# Designing a minibinder against a HIT domain protein

The target is a HIT domain-containing protein from the Microgenomates group of bacteria, and the sequence used may be just one domain of it. The binder is a 63-residue miniprotein.

Target sequence: MCDFCDNNILQKQSLFFNDIAGFIYPRKPVIFGHVMLVPKRHVEYFYDLTDIEIIEMRNLIKKLFEGFKNIHHATGFNLFTNNGQKADQHIPHVHWQIFMRFNNEKYSPYDVLNGKIDRENISSLDKEWEKRKDRIAKLIKH

Starting binder: MSLEERIEETIKKAKKIGKKKGYDPVMTQVDRTDKKYVTIFMLFKDSKDPNNWLARAFRVPIN

The predicted pose of the binder on its target:
């Protein structure tokens, strides 16, 4: 059973799910506003998503970005998905990686990933992680 | 009731509920790859707003 199908992981890390797809908060986010979007169905590759899954996942990104724009003044986002183990797909379940972007950033998420900037030492074991998760979850609740 | 009859009833019921709420059915896709469930994906268009879509998934046990 993959991590994104695991009820214990989803209970801890789920930001929002509907009957099609949902957002997961990473255990150790690269930046504030790093989230993952996954289908509820266990499917491994991007091209095996149904048309309706893709439409709903696009709509969910729009909703979350509007929340980030209105509340946290986000001005854009990155979207990518790794397919295949050699392409750094470590969980065999489609997950779209999203970095929310801000005009006043001191550094980009890619500076963190390439080692130029040290990642914040905040993980799913910390109260601050729970606070940030709750802040983000509120952006997609109405 | 057979699996195929249950799938057809689920779709019919969803279309009826959607139309009552102002959503016209546009597309249905049926996923049969799971061993325990058939998943019925349905897309509806808002009758009043052509840019507003509603997507749903319904799970039917294979038994």
């Amino acid at each position: 059973m993959c991590d994104f199908c695991d009820n214990n992981i989803l209970q801890k890390q789920s930001l929002f799910f509907n009957d099609i797809a949902g957002f997961i908060y990473p255990r150790k986010p690269v930046i504030f506003g790093h989230v993952m979007l996954v289908p509820k169905r266990h499917v491994e590759y991007f091209y095996d998503l149904t048309d309706i899954e893709i439409i709903e996942m696009r709509n969910l990104i729009k909703k979350l970005f509007e929340g980030f724009k209105n509340i946290h003044h986000a001005t854009g986002f990155n979207l990518f998905t790794n397919n295949g183990q050699k392409a750094d797909q470590h969980i065999p379940h489609v997950h779209w990686q999203i970095f929310m972007r801000f005009n006043n950033e001191k550094y980009s998420p890619y500076d963190v990933l390439n080692g130029k900037i040290d990642r914040e030492n905040i993980s799913s074991l910390d109260k601050e992680w729970e606070k940030r998760k709750d802040r983000i979850a509120k952006l997609i609740k109405h | 009731m057979s699996l195929e009859e249950r799938i057809e009833e689920t779709i019919k019921k969803a279309k009826k509920i959607g139309k009552k709420k102002g959503y016209d059915p546009v597309m249905t896709q049926v996923d049969r790859t799971d061993k325990k469930y058939v998943t019925i994906f349905m897309l509806f268009k808002d009758s009043k707003d052509p840019n507003n879509w509603l997507a749903r998934a319904f799970r039917v046990p294979i038994n």

The site on the target combines a helical face (Asp51, Ile52, Glu53, Ile55 and Glu56) with loop residues (Met1, Asp19, Ile20, Lys40, Arg41, His42 and Thr50). It offers aliphatic side chains, charges of both signs and exposed backbone. The binder meets it with three β-strands. Nothing here is measured in the lab: every structure and every effect comes from computational prediction. Each mutant is built on the current lead, the best design so far, and compared with it.

Mutant 1. The predicted effect of Q29R and F41A on binding is strongly negative. In the starting binder, Gln29 on the first strand hydrogen-bonds to the target's Asp51 and to the backbone of Asp51 and Ile52. The binder's Phe41, on the second strand, rests against target residues Ile20, Arg41, Thr50, Ile52 and Glu53. Alanine cannot cover that surface, and arginine is poorly suited to accepting backbone hydrogen bonds. The mutant has no reliable bound structure, and either change could be responsible. The starting design remains the lead.

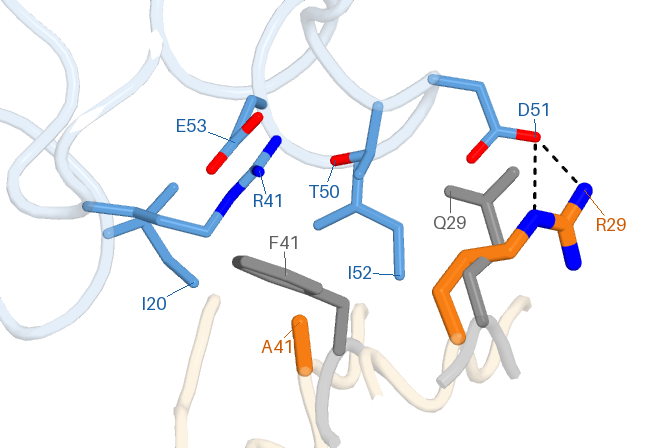
Q29R and F41A near target Ile20, Arg41 and Thr50 to Glu53, with old side chains gray, new ones orange and target residues blue. In every panel, a dashed line is a polar contact in that particular model; the discussion ignores those that don't recur across predictions.

Mutant 2. The predicted affinity of the M27K, Q29E mutant comes out ahead of the current lead. On the first strand, Met27 touches only the target's Ile52, whereas Lys27 keeps that contact and adds a salt bridge to the target's Asp51. Glu29 retains the hydrogen bonds to the target backbone and trades the one to the Asp51 side chain for one to Thr50. It also brings a negative charge close to Asp51, which the lysine may help to offset. Both changes are carried forward.

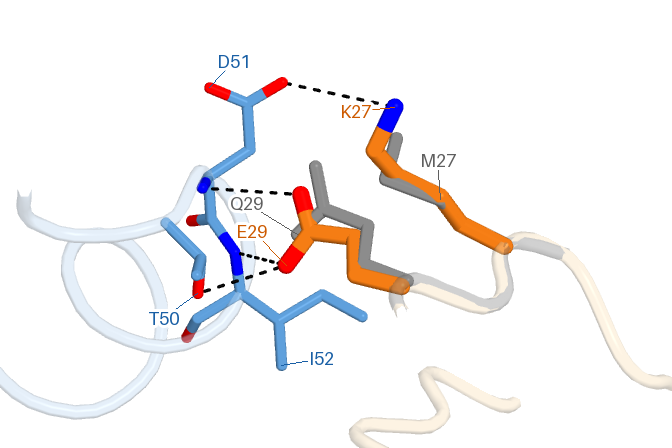
M27K and Q29E beside target Thr50, Asp51 and Ile52.

Mutant 3. With L43I and A57L applied, binding is predicted to be greatly reduced. The lead's Leu43, on the second strand, nestles against target Ile52 and Ile55, while its Ala57, on the third, makes a backbone hydrogen bond to target Asp19. The model cannot place the mutant with any certainty. A larger side chain at 57 may hold the strand away from Asp19, or isoleucine's branching may fit less well at 43. Neither change is kept.

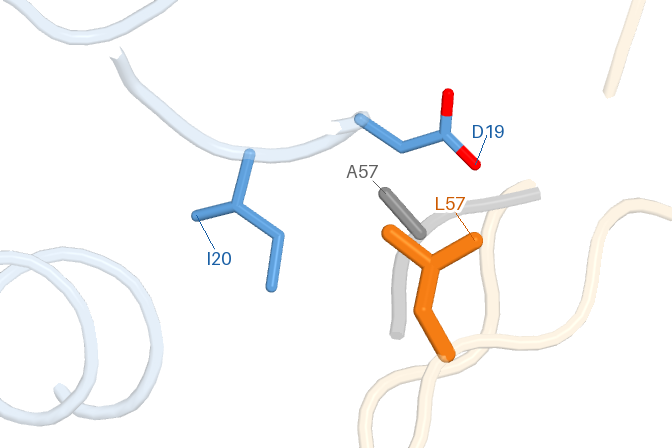
A57L beside target Asp19 and Ile20.

Mutant 4. Owing to E29Q and D31A, the modelled complex weakens sharply. Gln29 returns to bonding with the target's Asp51 and gives up the hydrogen bond to Thr50. Further along the first strand, Ala31 still touches the target's Arg41 but cannot form the salt bridge that Asp31 makes. The binder's Phe41 gains contact with that arginine, evidently too little to compensate. The lead stands.

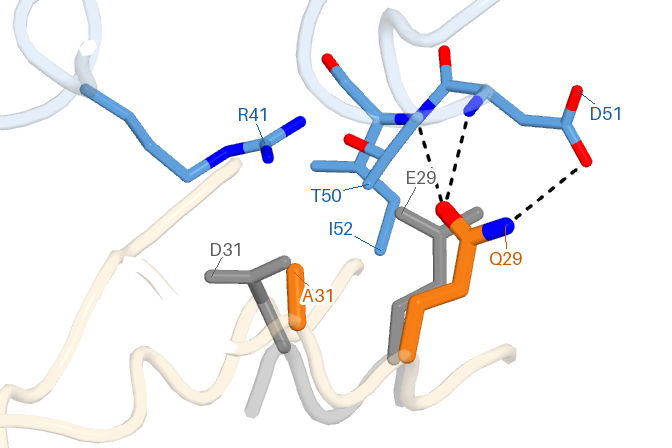
E29Q and D31A with target Arg41, Thr50, Asp51 and Ile52.

Mutant 5. With K27R, F41Y and R56K in place, predicted binding is far weaker than for the current lead. Arg27 preserves the salt bridge to target Asp51. Tyr41 gains a hydrogen bond to target Glu53 but loses touch with Thr50, and the binder's Asp31 no longer lies snugly against target Arg41. On the third strand, Arg56 pairs with target Asp19, while the shorter Lys56 only grazes Asp19 and Ile20. These conservative changes thus alter the interface in several places, and all are dropped.

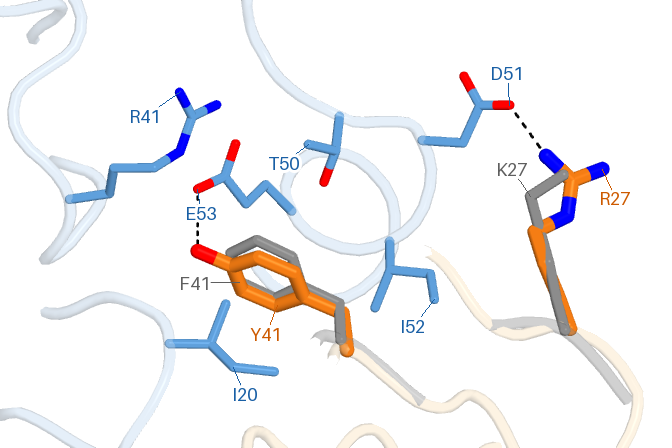
F41Y and K27R among target Ile20, Arg41 and Thr50 to Glu53.

Mutant 6. The model estimates that E29T and A57I greatly diminish binding. No dependable complex emerges, so the reasons are inferred from the lead. Threonine is probably too short to reach the target's Thr50 and the backbone of Asp51 and Ile52 as Glu29 does. Isoleucine, like leucine before it, adds bulk where the binder's backbone approaches target Asp19. The lead is unchanged.

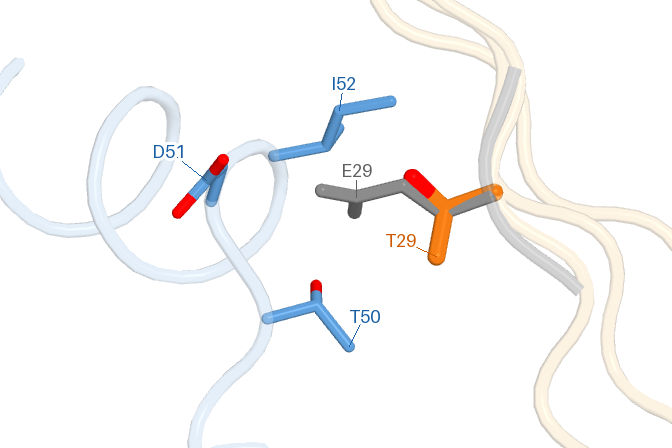
E29T, overlaid on the earlier design's pose, with target Thr50, Asp51 and Ile52.

Mutant 7. The computed effect of K27T and E29Q on binding is strongly negative. Thr27 still touches the target's Ile52 but has no charge with which to pair with Asp51. Gln29 keeps the hydrogen bonds to the target backbone and again exchanges Thr50 for Asp51 as its side-chain partner. This undoes the polar contacts gained in mutant 2, without showing which matters more. Lys27 and Glu29 stay.

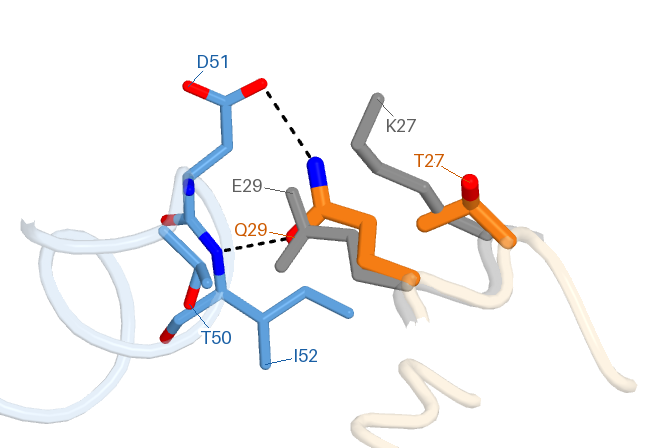
K27T and E29Q next to target Thr50, Asp51 and Ile52.

Mutant 8. The predicted affinity of the D31N, R59W mutant falls far behind that of the current lead. Neutral Asn31 loses the salt bridge to target Arg41 and makes only glancing contact. On the third strand, Trp59 removes a positive charge from the vicinity of target Lys40 and leans on Asp19, but lacks Arg59's hydrogen bond to the Asp19 backbone. The backbone hydrogen bond from the binder's Ala57 also disappears, suggesting that the large ring disturbs the strand. Both changes are discarded.

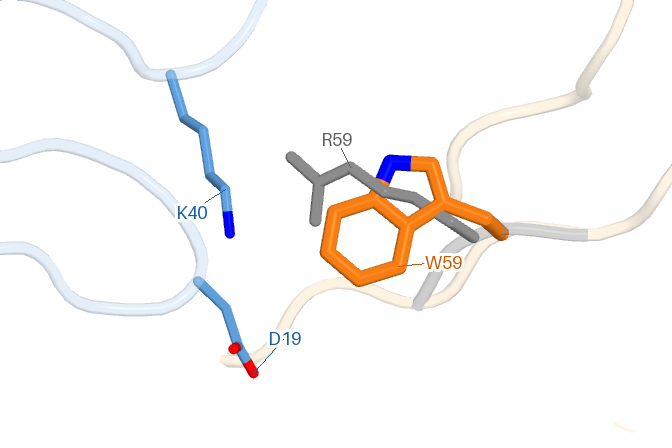
R59W near target Asp19 and Lys40.

Mutant 9. With E29L, D31L and A57L applied, modelled binding is severely reduced. The binder finds no convincing position on the target. Leucine can reproduce neither Glu29's hydrogen bonds around target Thr50 nor Asp31's salt bridge to target Arg41, and it again enlarges position 57. Added hydrophobic surface appears a poor substitute for these polar contacts, and the lead is retained.

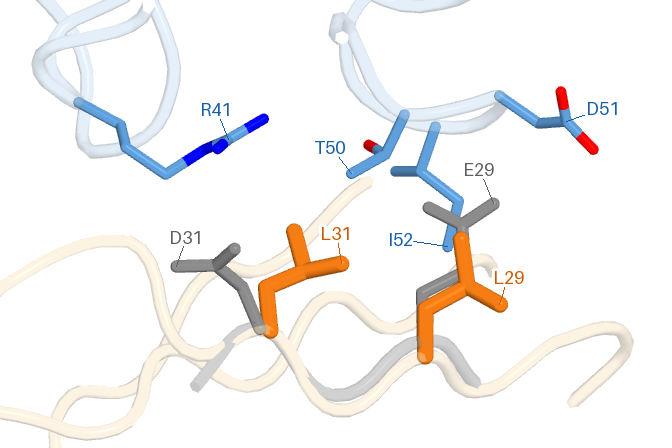
E29L and D31L, overlaid on the earlier design's pose, with target Arg41 and Thr50 to Ile52.

Mutant 10. Owing to D31A, T39D and A57G, the complex is predicted to strengthen. Ala31 gives up the salt bridge to target Arg41 but stays in contact. On the second strand, Asp39 now lies against that arginine, where Thr39 has no consistent partner. No new salt bridge is seen, yet keeping an acid nearby may explain why D31A is tolerated here and accompanies a loss in mutant 4. Gly57 sheds alanine's side-chain contact with target Asp19 but keeps the backbone hydrogen bond, while the binder's Arg59 loses its own bond to Asp19. The contacts do not fully account for the gain. All three changes enter the lead.

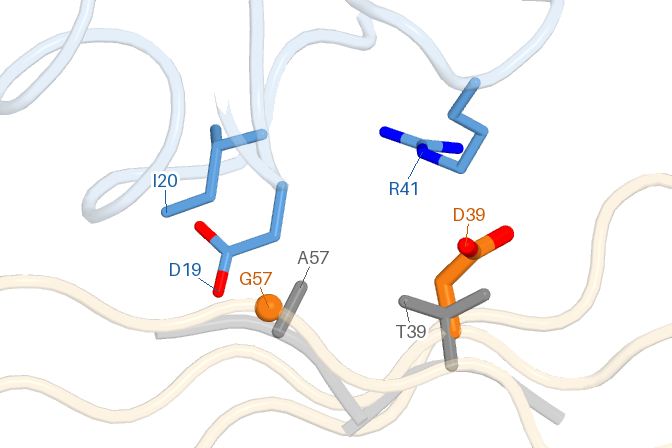
A57G and T39D with target Asp19, Ile20 and Arg41.

Mutant 11. With K27R, E29Y and R56K in place, binding is expected to be much weaker than for the current lead. The modelled arrangement is too uncertain to read. K27R and R56K recur from mutant 5, where the former keeps its salt bridge and the latter loses it. Tyr29 additionally puts a bulky ring where the lead's carboxylate meets target Thr50 and the neighbouring backbone. None of the changes is adopted.

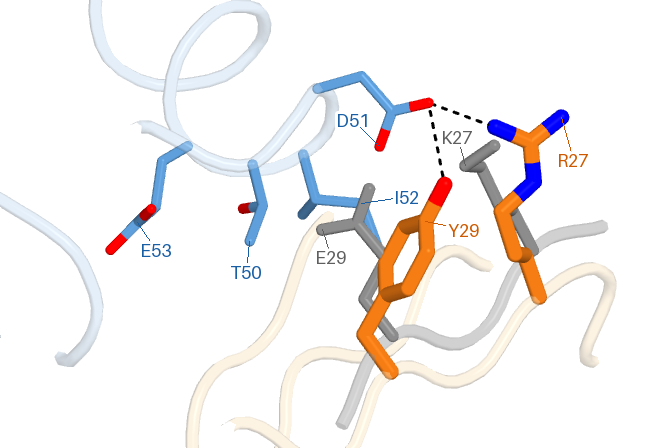
E29Y and K27R alongside target Thr50 to Glu53.

Mutant 12. The model estimates that E29W and F41V diminish binding by a wide margin, and it yields no trustworthy complex. Tryptophan cannot mimic Glu29's hydrogen bonds, and valine is probably too small to span target Ile20, Thr50, Ile52 and Glu53 as the binder's Phe41 does. Since both contact Ile52 in the lead, the central part of the interface is altered from two sides. The lead holds.

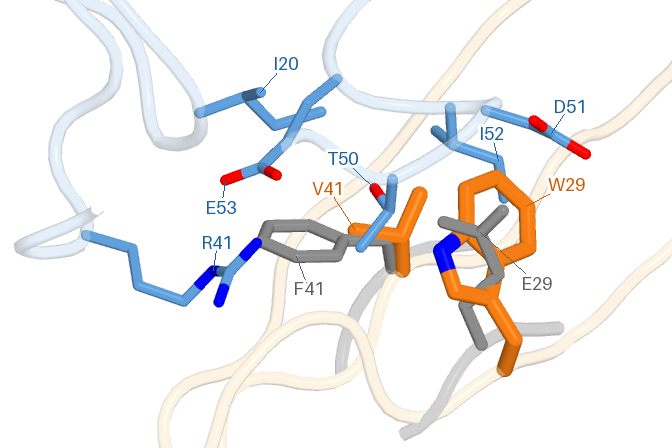
F41V and E29W, overlaid on the earlier design's pose, with target Ile20, Arg41 and Thr50 to Glu53.

Mutant 13. The predicted effect of A55N and G57H on binding is strongly negative. In the lead's third strand, Ala55 sits against target Glu56 and Gly57 bonds through its backbone to target Asp19. Both replacements are larger and may push the strand off the surface, although no credible bound structure is available to check this. The small residues are kept.

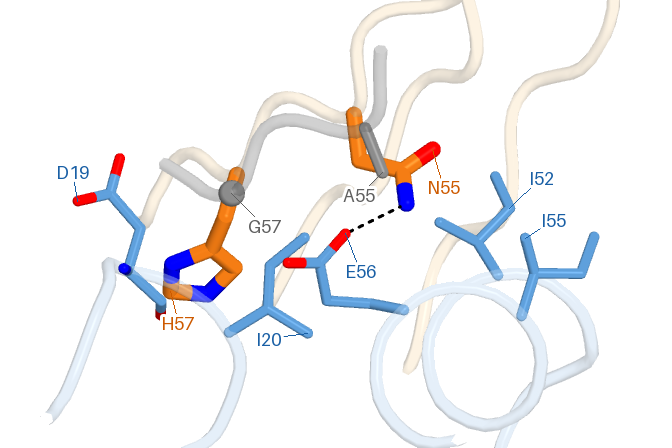
A55N and G57H near target Asp19, Ile20, Ile52, Ile55 and Glu56.

Mutant 14. The computed affinity of the T33S, M42I mutant comes out ahead of the current lead. On the first strand, Thr33 rests against target Arg41, whereas Ser33 only brushes Arg41 and His42. Position 42, on the second strand, has marginal contact with target Ile52 as either methionine or isoleucine. These contacts do not explain the improvement. Isoleucine's preference for β-strands might steady the binder, but that is conjecture. Both changes are carried forward.

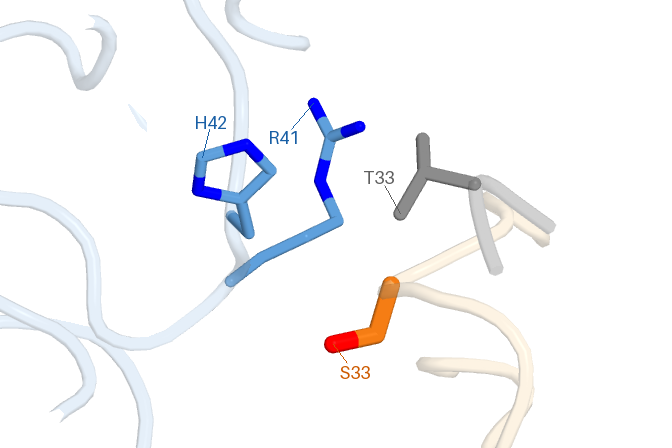
T33S beside target Arg41 and His42.

Mutant 15. With A31R and F41L applied, predicted binding is sharply reduced, and the binder's placement becomes uncertain. Arg31 would set a positive charge against the target's Arg41. Leu41 stays hydrophobic but lacks the broad, flat ring that covers target Ile20 and Ile52. Either could cause the loss, and the lead is unchanged.

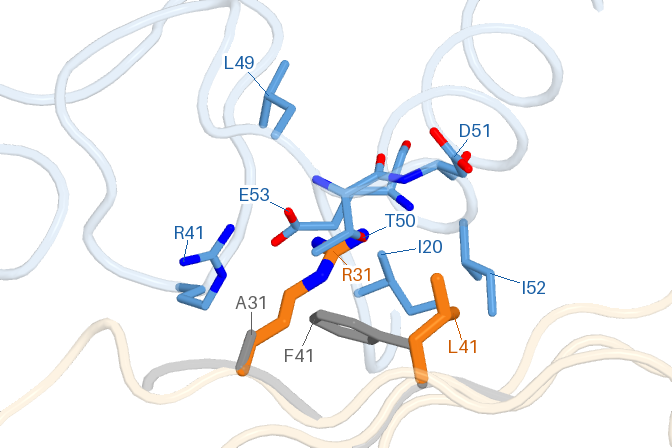
F41L and A31R, overlaid on the earlier design's pose, with target Ile20, Arg41 and Leu49 to Glu53.

Mutant 16. Owing to D39L and G57W, the modelled complex weakens greatly. Leu39 removes the acid beside target Arg41, and Trp57 puts the largest side chain where the binder's backbone meets target Asp19. No well-defined bound structure results, as with every other residue larger than alanine tried at 57. Neither change is kept.

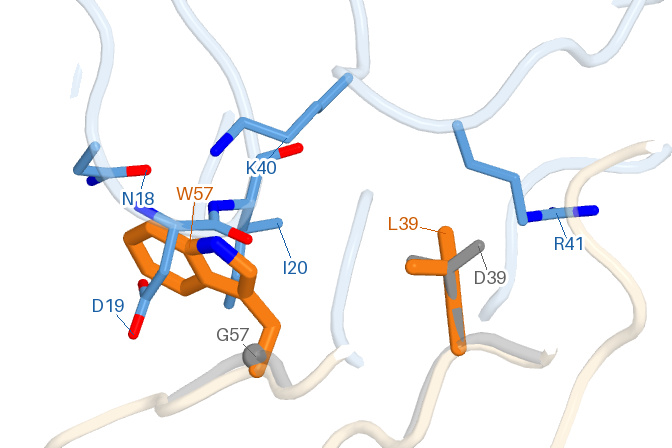
G57W and D39L, overlaid on the earlier design's pose, with target Asn18 to Ile20, Lys40 and Arg41.

The best design overall is mutant 14, which carries M27K, Q29E, D31A, T33S, T39D, M42I and A57G. It is predicted to bind far better than the starting design, and its interface is modelled with confidence.

Final binder: MSLEERIEETIKKAKKIGKKKGYDPVKTEVARSDKKYVDIFILFKDSKDPNNWLARGFRVPIN

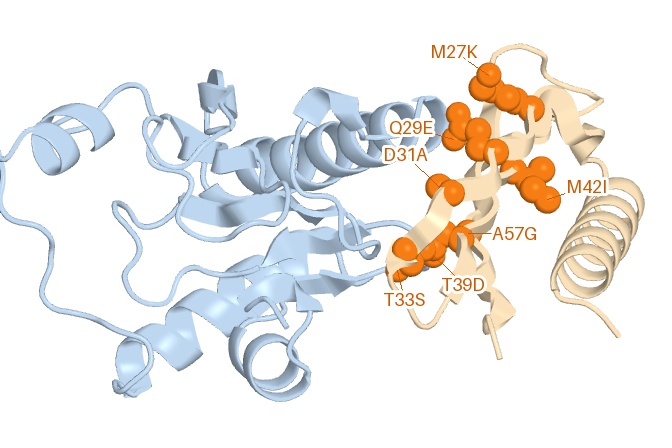
The whole final complex, with the target pale blue, the binder pale orange and side chains that differ from the start as orange spheres.

Because every mutant combines changes, the preferences at single positions are inferences. The predictions favor a hydrophobic centre, with the binder's Phe41 across target Ile20 and Ile52 and its Leu43 against Ile52 and Ile55. Around this they favor matched polar groups on the binder: Lys27 for target Asp51, Glu29 for Thr50 and the Asp51 and Ile52 backbone, and Arg56 for Asp19. They also favor an acid near target Arg41, best supplied here by Asp39 alongside Ala31. Binder positions 55 and 57 appear to need small residues, alanine and glycine in the best design, so that the third strand can lie close and bond to Asp19. Ser33 and Ile42 are favored as a pair, for unclear reasons. The predictions argue against bulk at 57, replacing Glu29 or Phe41, giving up the salt bridges at 27 and 56, and facing target Arg41 with a positive charge or with no acid nearby.